Scientist: The target is large ribosomal subunit protein uL23 from Thermosynechococcus vestitus: MTKVQPRALADLIKRPIITEKATVLLENNQYTFDVDRRATKPQIKAAIEELFNVKVTAVNTYHLPPKERRVGRFVGRRPRYKRAIVTLAPDSKIVLFPEV

The starting design is a 93-residue minibinder: SEEEIEKKIRKLLRYARRRLRKLRKEAKGLSKELRRRIRKAFRRVKRLKREVRRFFRKRGKKSRKVLLKIKEKLAKLFIKIRVLEKKVKKEQQ

Where do they meet?

Colleague: The binder's third helix runs across the target's Arg15, Pro16, Leu51, Phe52 and Phe97, while its first helix meets the target's tail, Phe97 through Val100. All structures and binding effects here are computational predictions, not experimental measurements.

Scientist: The first trial changes binder Lys71 to Met and Phe78 to Asn. The lysine grazes target Ile18 and Phe97; the phenylalanine rests on Pro98. What happens?

Colleague: The pair is computed to be favorable and becomes the parent, the design that subsequent changes build on. Met71 lies against target Phe97, and Asn78 keeps Pro98 while hydrogen-bonding to Leu96's backbone. Either could help secure the tail.

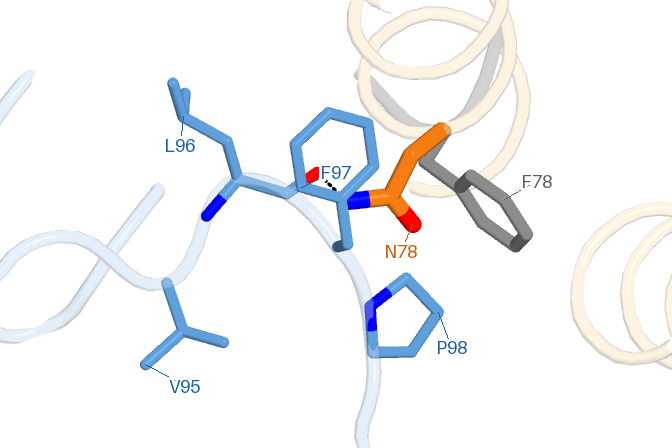
Phe78 to Asn near target Leu96 and Pro98, with the old side chain gray, the new one orange and target residues blue. Dashes in these pictures mark polar contacts in a single prediction; the text follows the consensus of the predictions, so the two can differ.

Scientist: What about Lys76 to Glu, against target Arg15?

Colleague: A predicted gain, and it is kept. Glu76 still touches Arg15, so placing a negative charge beside that positive side chain probably helps.

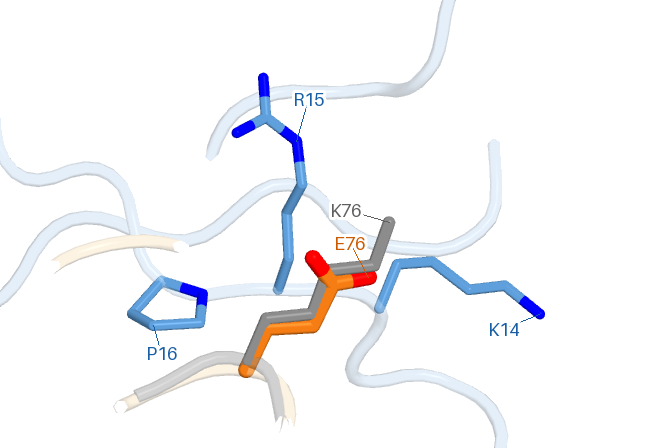
Lys76 to Glu beside target Lys14, Arg15 and Pro16.

Scientist: Next come Lys69 to Trp, Leu74 to Val and Ala75 to Trp. Lys69 sits near target Arg15, Leu74 touches Phe97, and Ala75 touches Pro16 and Phe97.

Colleague: They bring a large predicted loss, so the parent stays. Trp69 and Val74 lack steady contacts. Trp75 reaches many target residues, including Phe33 and Phe52, but binder Glu72 and Asn78 lose their hydrogen bonds to the target backbone. Its bulk may disturb the fit, though it isn't tested alone.

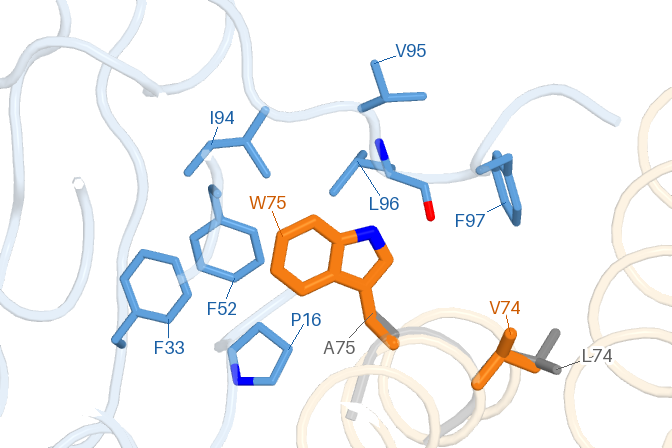
Ala75 to Trp and Leu74 to Val near target Pro16, Phe33 and Phe97.

Scientist: And Tyr15 to Ala, Glu72 to Gly and Lys86 to Tyr? Binder Tyr15 touches target Pro98 and Val100, Glu72 engages Arg15, Ile17 and Ile18, and Lys86 meets Leu51 and Glu50's backbone.

Colleague: This is computed to be favorable, and all three carry forward. Tyr86 covers target Ala10, Glu50 and Leu51 and hydrogen-bonds to Glu50, while Gly72 makes little contact. Ala15 touches target Glu99, which gains salt bridges from binder Lys8 and Lys11. These additions may outweigh the lost contacts.

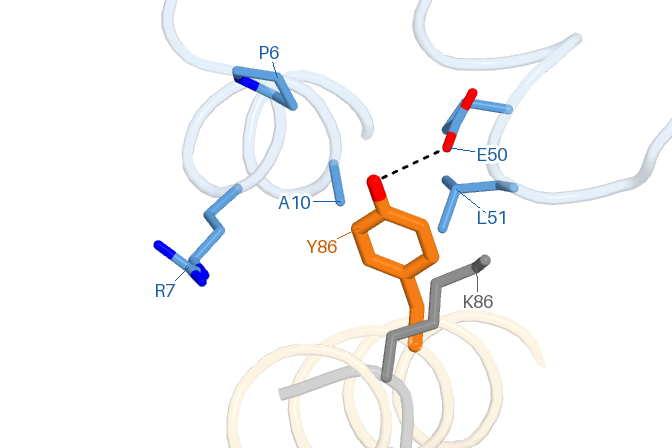
Lys86 to Tyr near target Ala10, Glu50 and Leu51.

Scientist: Suppose only Tyr86 goes back to Lys, at that same patch?

Colleague: The predicted loss is large, and tyrosine stays. Lys86 touches only target Leu51, and both Glu99 salt bridges disappear. The ring and hydroxyl probably suit this partly nonpolar, partly polar surface.

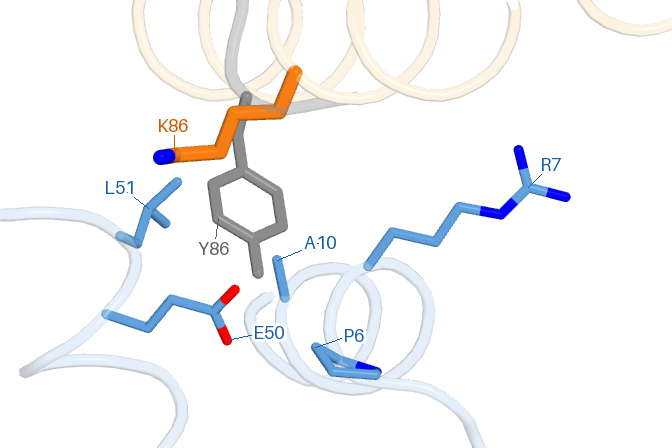
Tyr86 to Lys near target Ala10, Glu50 and Leu51.

Scientist: How about Ala15 to Arg with Arg37 to Glu? Ala15 touches target Glu99, and Arg37, on the second helix, pairs with target Asp11.

Colleague: That is computed to be strongly unfavorable and is dropped. The new arginine touches target Pro98, Glu37 has no steady partner, and binder Lys8 and Leu12 lose Glu99. Crowding at the tail or repulsion from Asp11 could contribute.

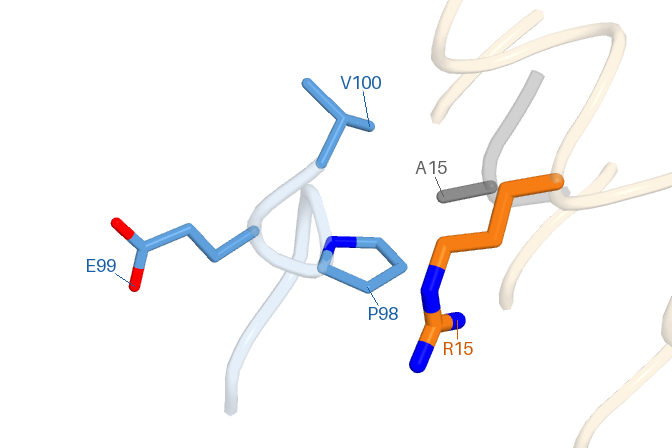
Ala15 to Arg beside target Pro98, Glu99 and Val100.

Scientist: Then Ala15 to Trp and Leu74 to Ile, where the old residues touch target Glu99 and Phe97 respectively?

Colleague: A large predicted loss leaves the parent in place. Ile74 retains Phe97 and Trp15 meets target Val100, but both Glu99 salt bridges go. Bulk at binder position 15 may displace the tail, although the isoleucine could also matter.

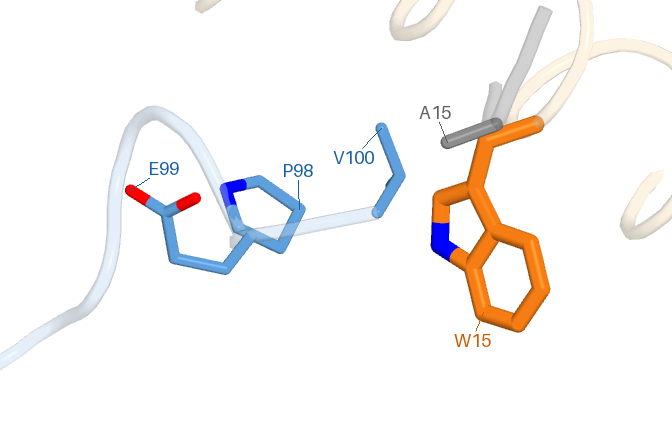
Ala15 to Trp beside target Pro98, Glu99 and Val100.

Scientist: What of Lys11 to Arg with Tyr86 to Lys? Lys11 pairs with target Glu99, and Tyr86 covers Ala10, Glu50 and Leu51.

Colleague: It is a predicted loss, and neither is kept. Arg11 preserves the salt bridge, while Lys86 reaches target Leu51 and Glu50's backbone but misses Ala10. Losing the ring is the likely cost, given that change's result alone.

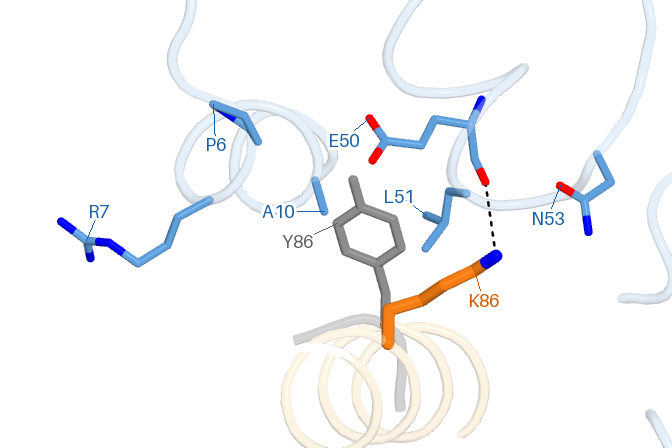
Tyr86 to Lys near target Ala10, Glu50, Leu51 and Asn53.

Scientist: And Lys69 to Arg, where the lysine now has no steady contact?

Colleague: The prediction is essentially unchanged, so lysine stays. Arginine finds no partner either, which probably explains it.

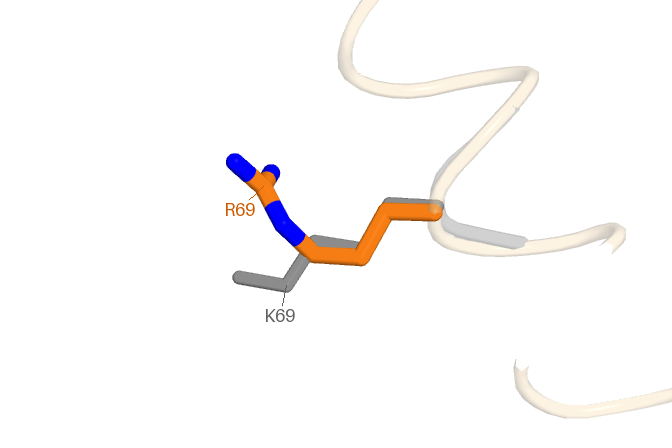
Lys69 to Arg, with no target residue close enough to draw.

Scientist: What does Glu76 to Tyr do, against target Arg15?

Colleague: It is computed to be strongly unfavorable and is discarded. Tyr76 touches more of the target, spanning Lys14 through Pro16, but binder Lys8 loses Glu99. This basic stretch seems to prefer a negative charge to extra surface.

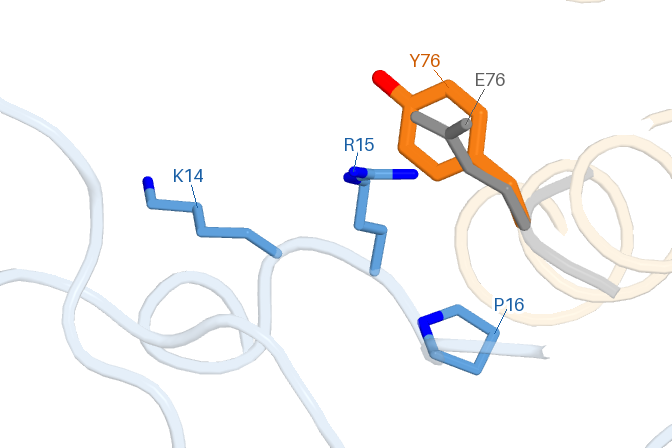
Glu76 to Tyr beside target Lys14, Arg15 and Pro16.

Scientist: Now Arg18 to Glu, Arg37 to Ser and Tyr86 to Arg. Arg18 brushes target Glu99 and Val100, Arg37 pairs with Asp11, and Tyr86 covers Ala10, Glu50 and Leu51.

Colleague: Together they give a large predicted loss, and the parent stands. Glu18 and Ser37 lack steady contacts. Arg86 forms a salt bridge with target Glu50 but leaves Ala10 and Leu51. Charge pairing may not replace the ring's packing, though any of the three could contribute.

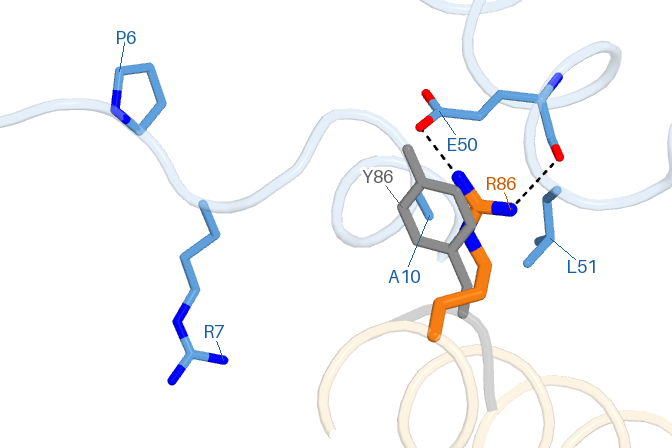
Tyr86 to Arg near target Ala10, Glu50 and Leu51.

Scientist: Lys90 only skims target Glu50. What about Lys90 to Ala?

Colleague: That is computed to be about neutral and isn't adopted. Ala90 touches target Arg7, while binder Lys8 loses some contact with Glu99. Neither seems decisive.

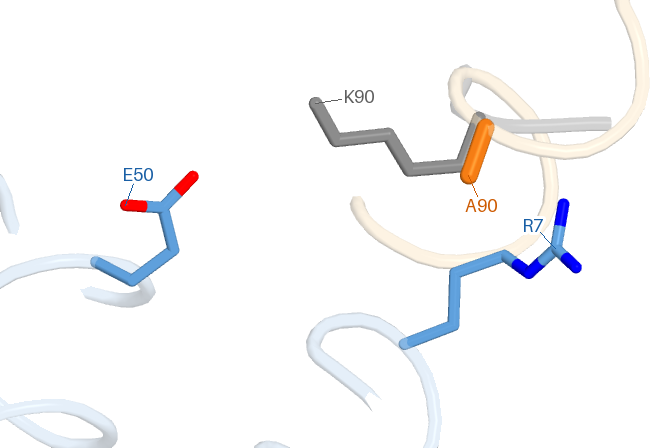
Lys90 to Ala near target Arg7 and Glu50.

Scientist: And Ile79 to Phe, where isoleucine rests on target Pro16 and Phe52?

Colleague: A predicted gain makes this the new parent. Phe79 keeps both and adds target Ile13, Lys14, Arg15, Phe33 and Leu51. The ring probably fills this largely hydrophobic site better, even though binder Arg37 loses Asp11 and Ala75 loses Pro16.

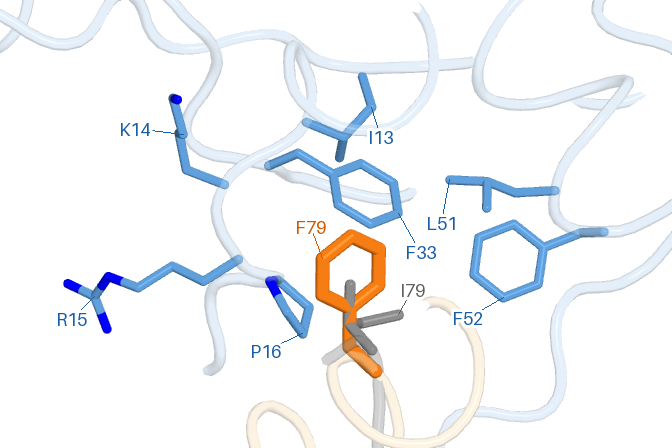
Ile79 to Phe among target Ile13, Pro16, Phe33 and Phe52.

Scientist: Next are Leu68 to Trp, Leu74 to Phe and Ala75 to Glu. Leu68 touches target Glu20, Leu74 touches Phe97, and Ala75 touches Ile18 and Phe97.

Colleague: The set is computed to be strongly unfavorable and is dropped. Trp68 shifts to target Ile18, Phe74 loses steady contact, and Glu75 lies against Ile18, Leu96 and Phe97. A charge among those nonpolar residues is one plausible cost.

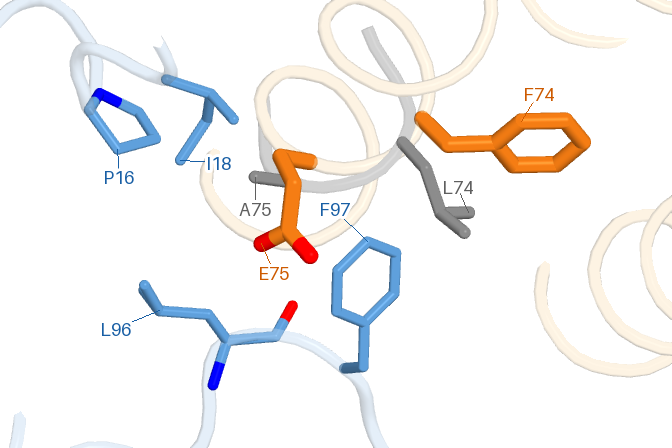
Ala75 to Glu and Leu74 to Phe near target Ile18, Leu96 and Phe97.

Scientist: What about Ala75 to Ile alone, against target Ile18 and Phe97?

Colleague: The predicted loss is large, so alanine stays. Ile75 adds target Pro16 and Leu96, yet binder Lys11, Leu12 and Ala15 all lose Glu99. Since isoleucine is nonpolar, size or shape is the likely problem.

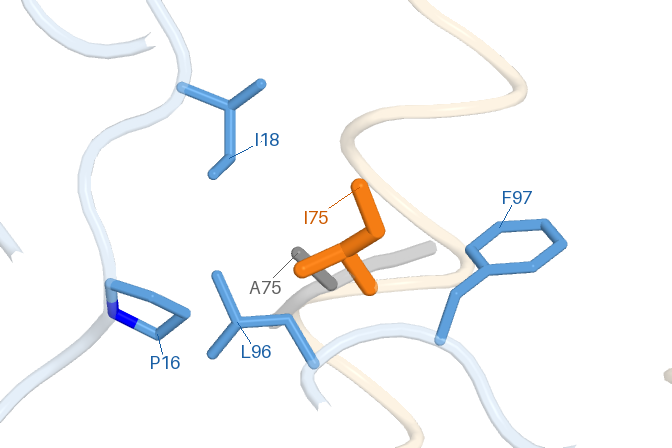
Ala75 to Ile among target Pro16, Ile18, Leu96 and Phe97.

Scientist: And Met71 to Gln, Ala75 to Tyr and Phe79 to Met? Met71 touches target Phe97, Ala75 touches Ile18 and Phe97, and Phe79 occupies the site around Phe52.

Colleague: They give a large predicted loss, and none is kept. Gln71 hardly reaches Phe97, Tyr75 trades it for target Pro16 and Leu96, and Met79 loses Lys14 and Leu51. The same Glu99 contacts vanish, consistent with crowding at position 75, though the effects aren't separated.

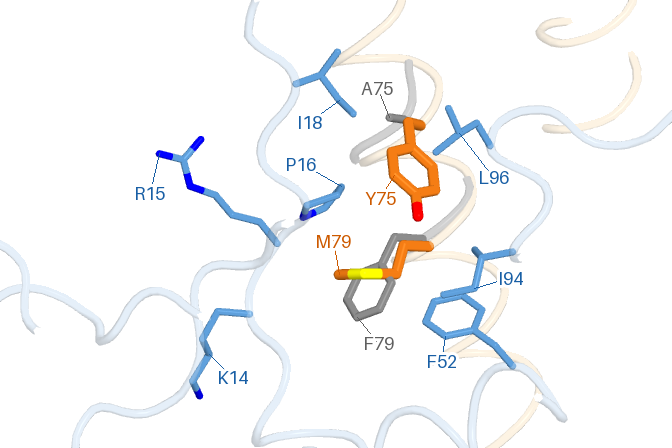
Phe79 to Met and Ala75 to Tyr near target Pro16, Ile18, Phe52 and Leu96.

Scientist: Which design is best overall?

Colleague: The parent that gained Phe79, with a confidently modelled interface and a large predicted gain over the start: SEEEIEKKIRKLLRAARRRLRKLRKEAKGLSKELRRRIRKAFRRVKRLKREVRRFFRKRGKKSRKVLLKIMGKLAELNFKIRVLEYKVKKEQQ

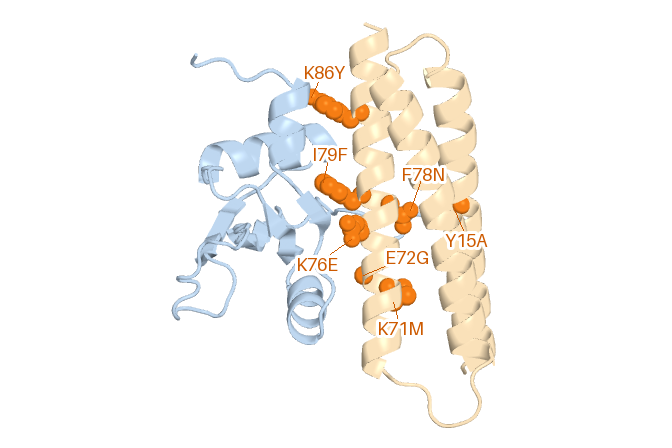
The final complex, with the target pale blue, the binder pale orange and side chains that differ from the start as orange spheres.

Scientist: So what does this target want from a binder?

Colleague: The predictions favor two aromatic anchors on the third helix: Phe79 against target Pro16, Phe33 and Phe52, and Tyr86 across Ala10, Glu50 and Leu51. They also favor acidic Glu76 beside target Arg15 and small Ala75 against Ile18 and Phe97.

With support only from combined changes, they favor nonpolar Met71 and Leu74 on target Phe97, Asn78 hydrogen-bonding to Leu96's backbone, and small Ala15 alongside lysines that pair with target Glu99. They argue against enlarging binder position 75, and probably 15, removing the acid at 76, or replacing Tyr86 with a basic residue, even when the substitute makes new contacts.